Client: My target is a TfoX N-terminal domain-containing protein. What sort of site does it offer?

Consultant: The modelled site spans several strands and the loops around them. The structures and outcomes here are all predictions, with no measured affinities behind them.

Client: The target sequence is: MSPEERFARIVAALKRSPQVTVGASKKGFGSSALCVGGRIFAMISSQSGFVVKLPRERVDALVAAGTGTRFEPARGRVMKEWVVVKPAADEDWLSLAREALKFVGAGTA

My starting design, an 80-residue minibinder, is: QKLKENLSADEVDIIIEDIEDEIFEEEEDVGDSELTVVGDKNGTFIFKNKKGKVVATRPKKDEKFTLKDLIKIVRKALKQ

In silico complex, binder last:
């Protein structure tokens, strides 16, 4: 199963929640990211990595375990609350996406 | 396909959110901070402020479009 297919199944599962939307609000132009309150919490990267927004400590733990890498979209711009989960990692992507939904959703209350 | 070599549209949106969060954390008045981007399906990125004024464009056929280019465009449109 490709990373894109894995992500599509997560989207199908989480879209059942009324607070979850797919794609950018009026401000953005992406069409595939999972959002809550107009804020992105999960997506598939252009390198087929699963990207989620999590508390910094959780990102640190996943990186330390070798499960993911920090999201660095520009050299020198490391985003502390974003992790790229490796396609071969044993982590349950749906569980991580739900964790990210809770984290980002709490901030939009 | 040079316009898509470095970033997807979703990745651009994450970067914009991060830049907006940085500006907010500095507690500065950002003024016209809303940015609209259109046209990446046809290979052109058109960046508009909330008044609808075009502040930048990147045509697909002519140039690479890098993350550094995006950051410069977004910072110019929102704040230095």
């Amino acid at each position: 199963m490709s990373p894109e297919e894995r992500f599509a199944r997560i989207v199908a599962a989480l879209k059942r929640s009324p607070q979850v939307t797919v794609g950018a609000s009026k401000k953005g132009f992406g069409s595939s990211a999972l959002c809550v309150g107009g804020r992105i919490f999960a997506m598939i990267s252009s390198q087929s990595g699963f990207v989620v927004k999590l508390p910094r400590e959780r990102v640190d733990a996943l990186v330390a375990a070798g499960t993911g890498t920090r999201f660095e979209p520009a050299r020198g711009r490391v985003m502390k609350e974003w992790v790229v989960v490796k396609p071969a990692a044993d982590e349950d992507w749906l569980s991580l996406a739900r964790e990210a939904l809770k984290f980002v959703g709490a901030g939009t209350a | 396909q040079k316009l898509k070599e470095n970033l997807s549209a979703d990745e651009v949106d994450i970067i914009i959110e991060d830049i907006e969060d940085e500006i907010f954390e500095e507690e500065e008045d950002v003024g016209d901070s809303e940015l609209t981007v259109v046209g990446d399906k046809n290979g052109t990125f058109i960046f508009k402020n909330k008044k609808g004024k075009v502040v930048a464009t990147r045509p697909k056929k002519d140039e690479k479009f890098t993350l550094k280019d995006l950051i410069k465009i977004v910072r110019k449109a929102l704040k230095q």

What happens if the binder gets Glu11Tyr + Asp13Trp?

Consultant: That mutant is disfavored by the calculation. Two acids on the binder's first helix become bulky aromatics, but neither version is placed reliably on the target, so contacts cannot explain the loss.

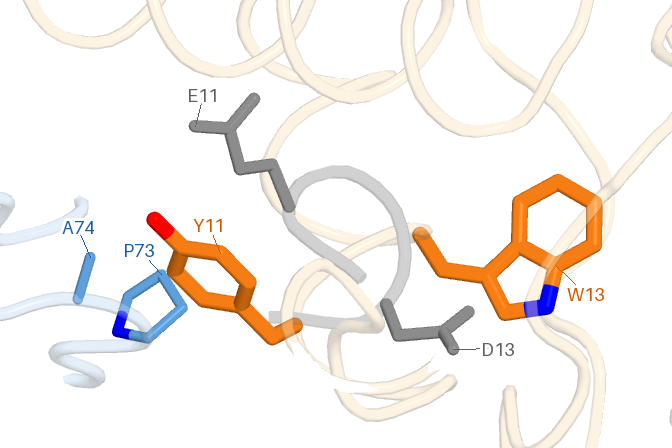
Glu11Tyr + Asp13Trp near target Pro73 and Ala74, with the old binder overlaid on the new pose, old side chains in gray, new ones in orange and target residues in blue. These views use one predicted model apiece and draw its polar contacts as dashes; the text goes by what most predictions agree on, which may be fewer bonds.

Client: What about Ile14Phe, on the same helix?

Consultant: It is expected to hurt. The side chain stays hydrophobic while becoming larger and flatter, though the pose remains too uncertain to blame a particular clash.

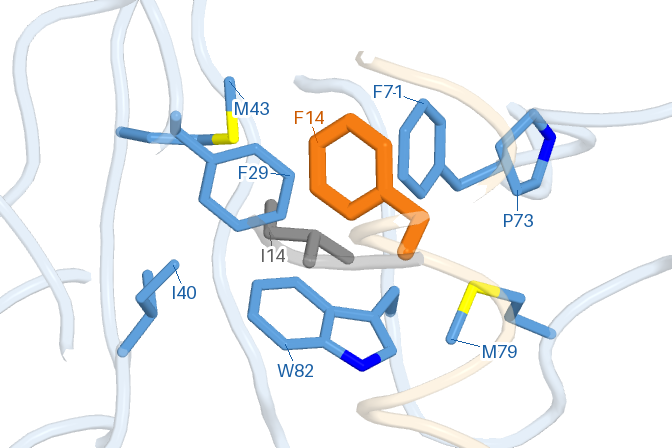
Ile14Phe among target Ile40, Met43, Phe71, Met79 and Trp82.

Client: And Asp13Ile + Ile14Arg?

Consultant: A predicted loss, so the start remains the best design so far. The pair removes an acid and puts a positive charge in place of a hydrophobic side chain, again without a dependable pose to interpret.

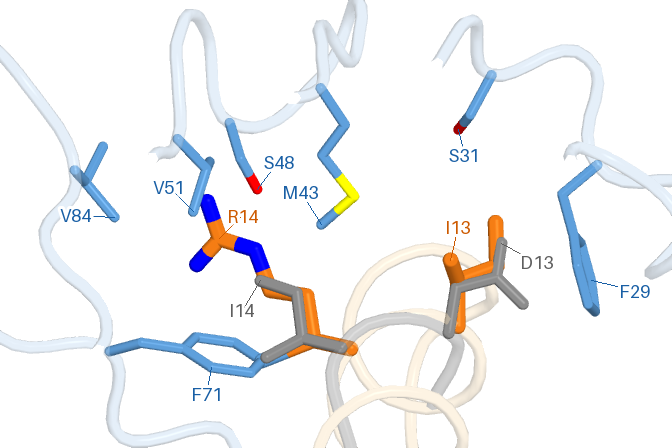
Asp13Ile + Ile14Arg near target Phe29, Met43 and Phe71, with the old binder overlaid on the new pose.

Client: How does Phe24Arg + Leu67Ile fare?

Consultant: It is predicted to be advantageous and becomes the best design so far. The binder now has a credible pose, with Ile67 on its second helix resting against target Ala74 and Arg77. Binder Arg24, on the first helix, makes no lasting contact, but the credit cannot be divided between the mutations.

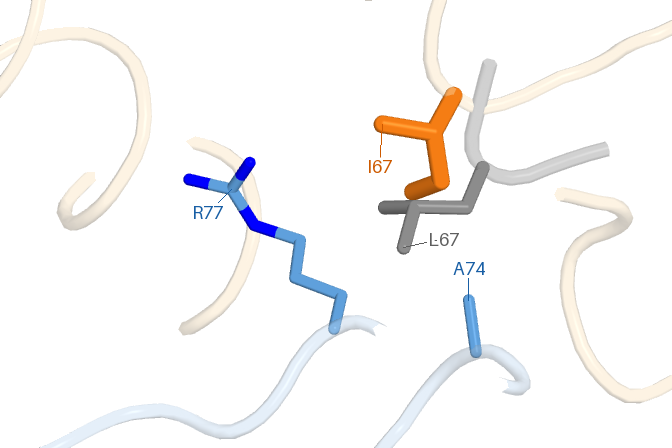
Leu67Ile beside target Ala74 and Arg77, with the old binder overlaid on the new pose.

Client: Building on that, what about Lys4Tyr + Leu35Gln in the binder's loops?

Consultant: The calculation disfavors it. Binder Lys4 lies against target Pro73 and hydrogen-bonds to the backbone there and at Glu72, while binder Leu35 grazes target Lys27. The mutant has no reliable pose, perhaps because Lys4 helps anchor it, although either mutation could be responsible.

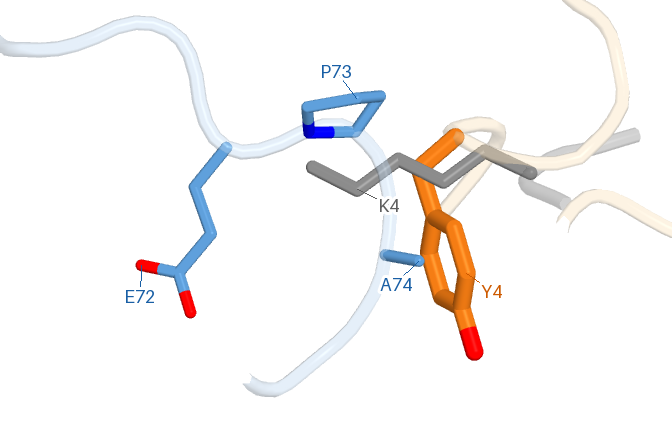
Lys4Tyr beside target Glu72, Pro73 and Ala74.

Client: What does Phe45Leu + Ile67Val do?

Consultant: It gives a predicted gain, and both mutations are carried forward. On the binder's second strand, Leu45 meets target Phe29 as the phenylalanine does, while the shorter Val67 only brushes target Ala74 and Arg77. Binder Asp13, Ile16 and Glu17 now lean on target Lys27, so the benefit may come from how the first helix settles.

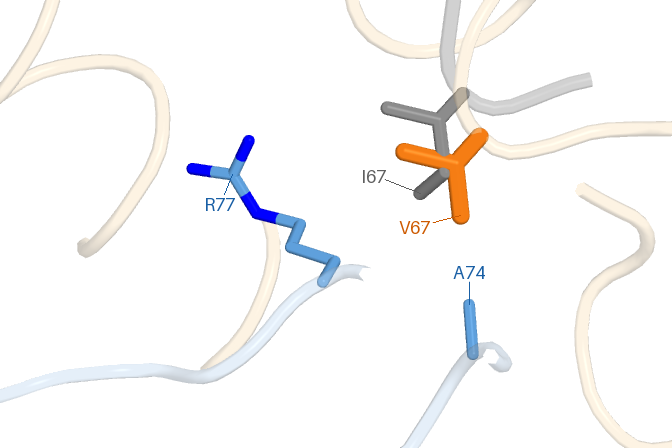
Ile67Val beside target Ala74 and Arg77.

Client: And Lys4Pro + Leu35Pro?

Consultant: That is predicted to be very damaging. Binder Pro4 keeps little of the lysine's contact with target Pro73, and Pro35 touches target Lys27 without the earlier backbone hydrogen bond. Binder Asp10 also loses its bonds to the backbone of target Ser31 and Ser32. Proline restricts the backbone and lacks an amide hydrogen, which may suit these loops poorly.

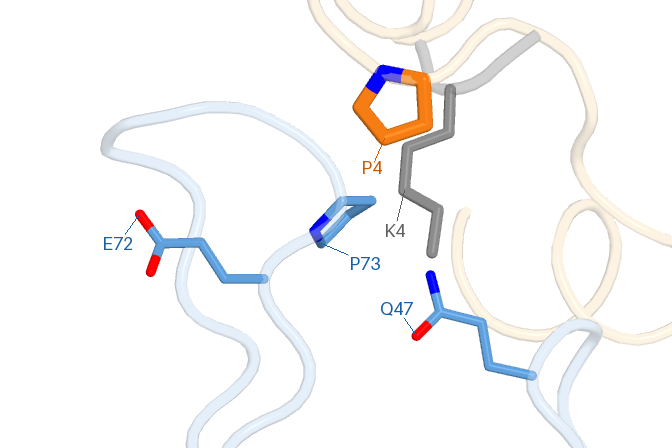
Lys4Pro near target Gln47, Glu72 and Pro73.

Client: How about Leu3Ile + Glu20Pro?

Consultant: A large predicted loss. Binder Leu3 only skims target Ala74, but Glu20 forms a salt bridge with target Lys27, and the mutant cannot be placed with confidence. Proline removes that charge and tends to break helices, making it the likelier culprit.

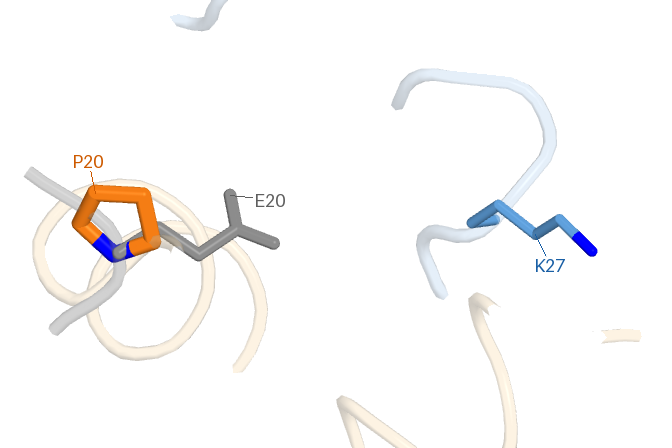
Glu20Pro beside target Lys27.

Client: What about Gly39Glu, on the binder's first strand?

Consultant: It is expected to hurt. Glycine and glutamate alike hardly reach target Phe29. Elsewhere, binder Glu11 trades its hydrogen bonds with target Ser46 for others with Ser45 and Ser48, and binder Lys4 loses its packing against target Pro73, so the cost may be indirect.

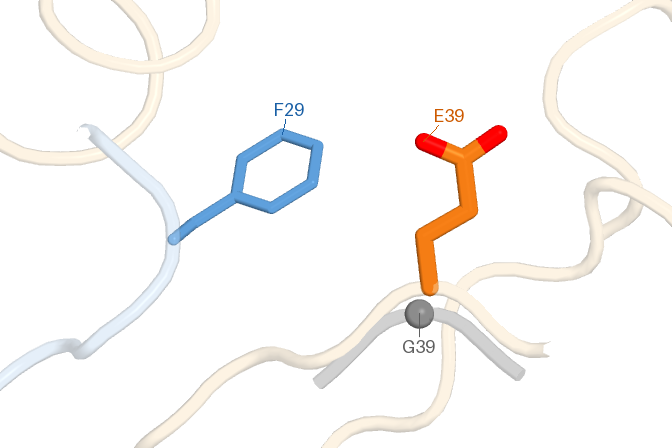
Gly39Glu near target Phe29.

Client: And Glu11Ala?

Consultant: The calculation strongly disfavors it. Binder Glu11 fits against target Met43, Ser45 and Ser46, hydrogen-bonding to both the side chain and backbone of Ser46. Alanine merely grazes target Pro73, and neighboring binder Asp10 loses contacts too. This single mutation suggests that the position needs reach and hydrogen-bond acceptors.

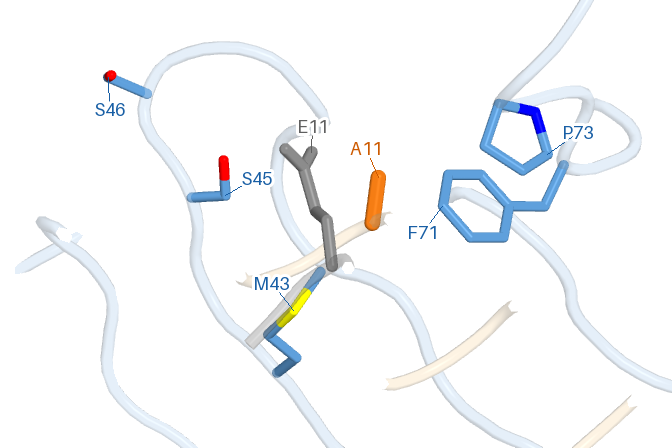
Glu11Ala with target Met43, Ser45, Ser46, Phe71 and Pro73.

Client: What comes of Asp13Tyr + Val67Ile?

Consultant: It is predicted to be tolerated, with no clear change, and is not kept. Binder Asp13 hydrogen-bonds to the backbone of target Phe29 and Gly30, whereas tyrosine bonds to the backbone of target Gly38 and lies against Ile40. Binder Ile67 regains closer contact with target Ala74 and Arg77. The gains and losses appear to balance.

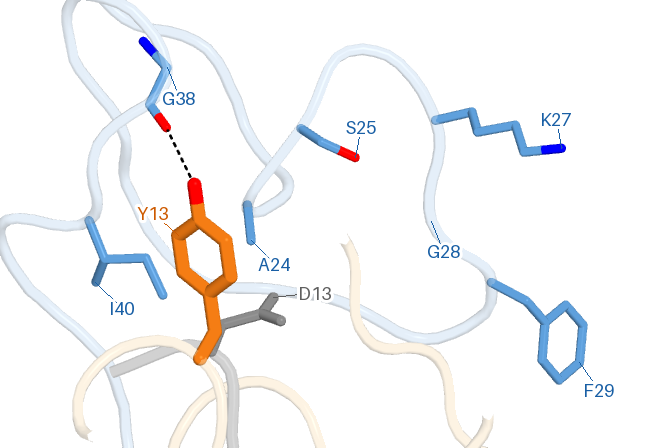
Asp13Tyr near target Lys27, Phe29, Gly38 and Ile40.

Client: How does Asp10Glu + Asp18Ala compare?

Consultant: It is predicted to be damaging. Binder Asp10 hydrogen-bonds to the backbone of target Ser31, Ser32 and Ala33, while the longer glutamate bonds to Ser32 and touches Ile40 in a shifted pose. Binder Ala18 still meets target Met79 but gives up a salt bridge to Arg77. Either change could account for the result.

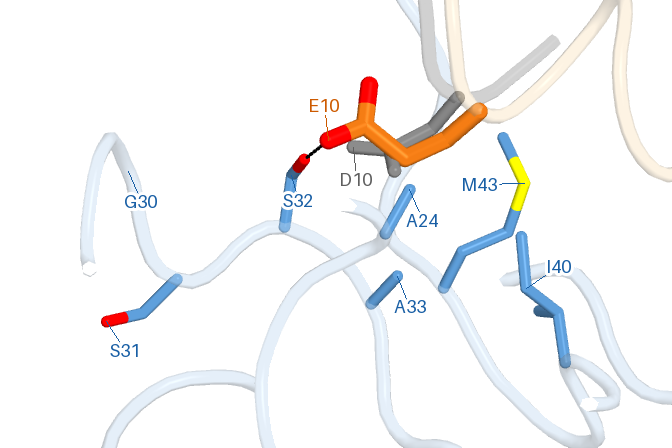
Asp10Glu near target Ser31, Ser32, Ala33 and Ile40.

Client: And Ile15Leu + Glu22Lys?

Consultant: That is expected to hurt badly. Binder Leu15 extends the isoleucine's contact with target Pro73 to Arg77 and Met79. However, binder Glu22 forms a salt bridge with target Arg77, and lysine puts a positive charge there instead. Repulsion plausibly outweighs the added packing.

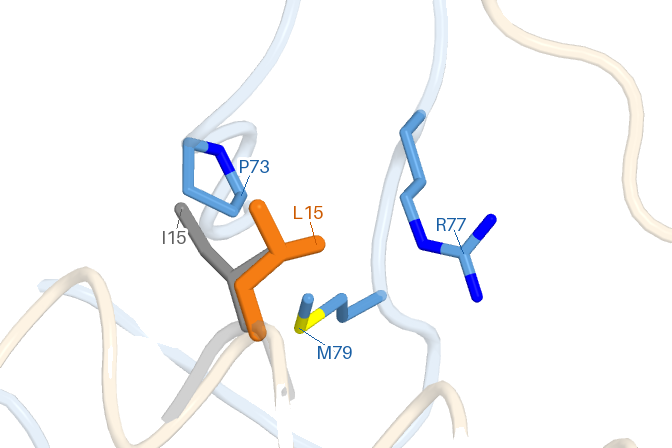
Ile15Leu with target Pro73, Arg77 and Met79.

Client: What about Ala9Val + Asp18Glu?

Consultant: The prediction is essentially neutral, so the best design so far stands. Binder Ala9 sits against target Phe29, while valine only brushes that loop. Binder Glu18 keeps contact with target Met79 but loses the bridge to Arg77, suggesting that this bridge is dispensable or is offset by new bonds, such as binder Asp10 to target Ser31.

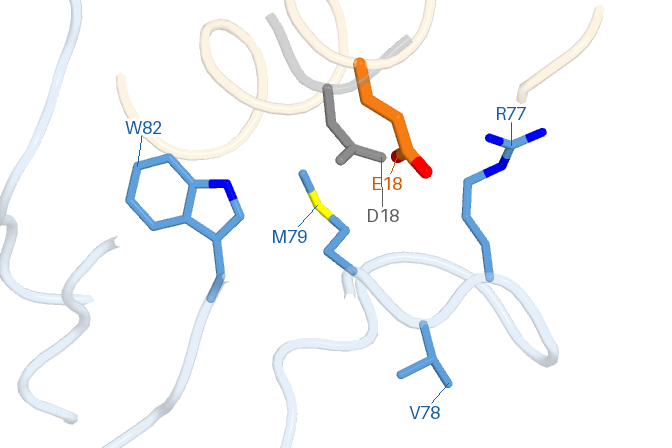
Asp18Glu near target Arg77, Met79 and Trp82.

Client: And Ser8Glu + Ile16Asp?

Consultant: A large loss is predicted. Binder Ser8, in a loop, lightly touches target Ser46, and Ile16 rests on target Lys27. With acids at both positions, no trustworthy pose remains. Lost hydrophobic packing or a less stable helix might explain it.

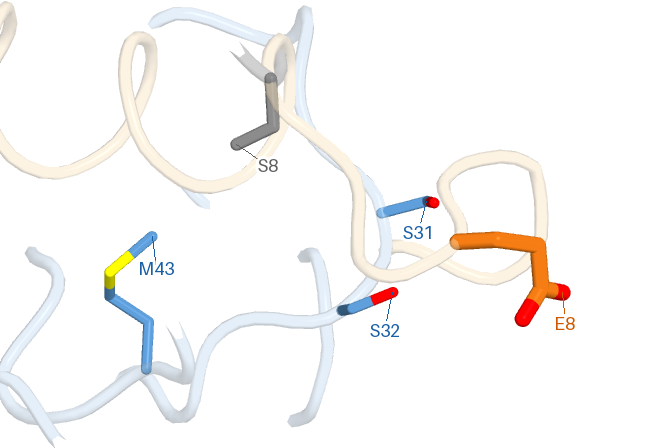
Ser8Glu near target Ser31, Ser32 and Met43, with the mutant overlaid on the earlier design's pose.

Client: What does Asp13Gln do?

Consultant: It is favored by the calculation and becomes the best design so far. Binder Gln13 leaves the aspartate's contacts with target Lys27, Phe29 and Gly30 to lie against Ala24 and Ile40. Binder Asp10 now bonds to target Ser31 itself in place of its backbone, and binder Glu11 gains contact with target Phe71. Tyrosine also reaches Ile40 in a mutant with no net gain, so glutamine's particular fit may matter.

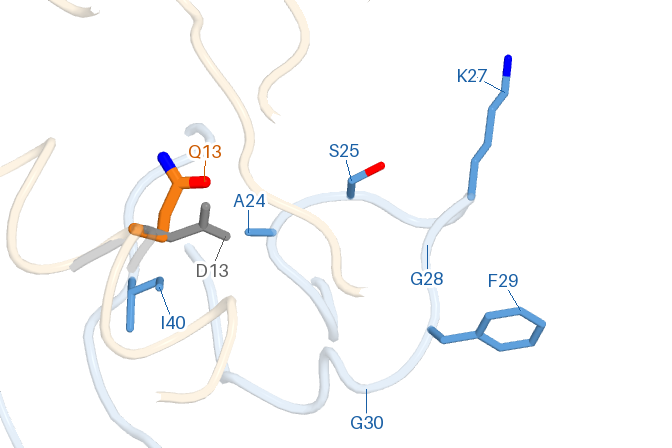
Asp13Gln among target Ala24, Lys27, Phe29, Gly30 and Ile40.

Client: On that design, how about Gly39Glu + Leu45Phe?

Consultant: The pair is expected to help, and both are kept. Binder Gly39 has a backbone hydrogen bond with target Phe29, yet Glu39 has no persistent target contact, nor does either residue at binder position 45. The contacts do not explain this gain. Since Gly39Glu alone is disfavored in an earlier design, its effect may depend on the surrounding sequence.

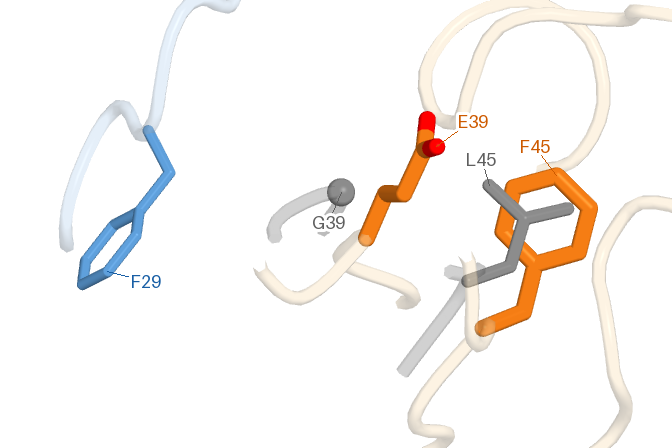
Gly39Glu + Leu45Phe with target Phe29.

Client: And Glu17Val + Asp18Met?

Consultant: It is predicted to be highly damaging. Binder Glu17 touches target Arg39 and bonds to the backbone of Ile40, while binder Asp18 pairs with target Arg77. In a shifted pose, valine meets target Phe29, Ile40 and Trp82, and methionine meets target Phe71, Met79 and Trp82. Those greasy contacts apparently cannot replace the polar ones that position the helix.

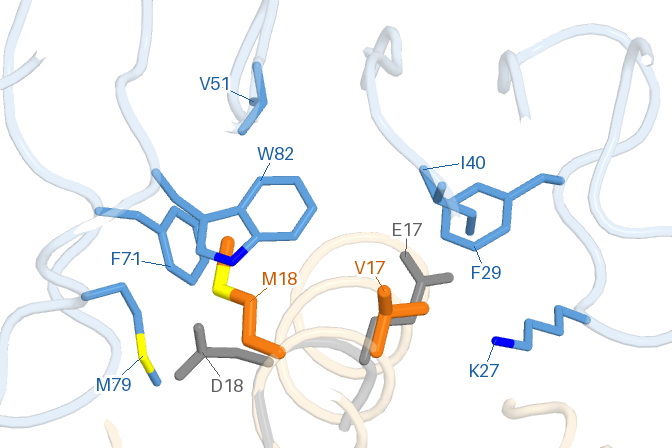
Glu17Val + Asp18Met near target Phe29, Ile40, Phe71, Met79 and Trp82, with the old binder overlaid on the new pose.

Client: Which design comes out best overall?

Consultant: The one carrying Asp13Gln + Phe24Arg + Gly39Glu + Leu67Val, with position 45 back at phenylalanine. It is a large predicted gain over the start and has a confidently modelled interface.

Its sequence is: QKLKENLSADEVQIIIEDIEDEIREEEEDVGDSELTVVEDKNGTFIFKNKKGKVVATRPKKDEKFTVKDLIKIVRKALKQ

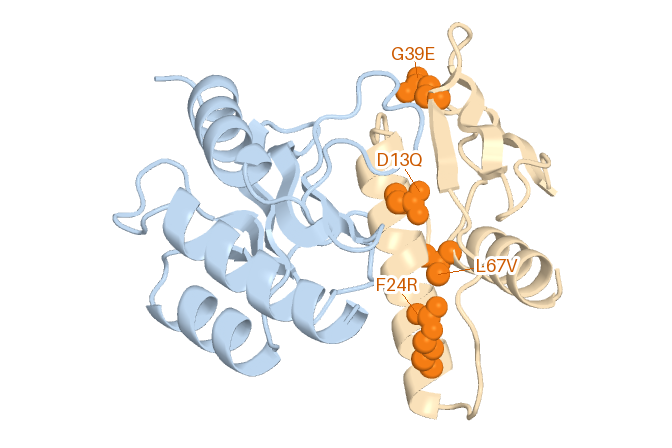
The whole final complex, with the target in pale blue, the binder in pale orange and side chains that differ from the start as orange spheres.

Client: So what does this target want from a binder?

Consultant: The predictions favor a helix with a hydrophobic center flanked by well-placed polar groups. Binder Ile14 sits among target Ile40, Met43, Phe71, Met79 and Trp82, with binder Ile15 against target Pro73. The clearest single-mutation evidence supports glutamate at binder position 11, bonding to target Ser46, and glutamine at binder position 13. A short acid appears to suit position 10, beside target Ser31.

Further along, acids meet the target's basic residues: binder Asp18 and Glu22 pair with target Arg77, binder Glu20 with target Arg39, and binder Asp21 with target Arg39 and Lys53. Binder Glu17 holds the backbone of target Ile40. At the edge, the binder's opening residues, including Lys4, hydrogen-bond along the target loop from Glu72 to Gly76, and valine or isoleucine at binder position 67 rests on target Arg77.

The predictions argue against trimming binder Glu11 to alanine. Less certainly, because those mutations come in pairs, they also disfavor prolines in the contacting helix and loops, a positive charge facing target Arg77, and swapping the helix's acids at 17 and 18 for hydrophobic side chains.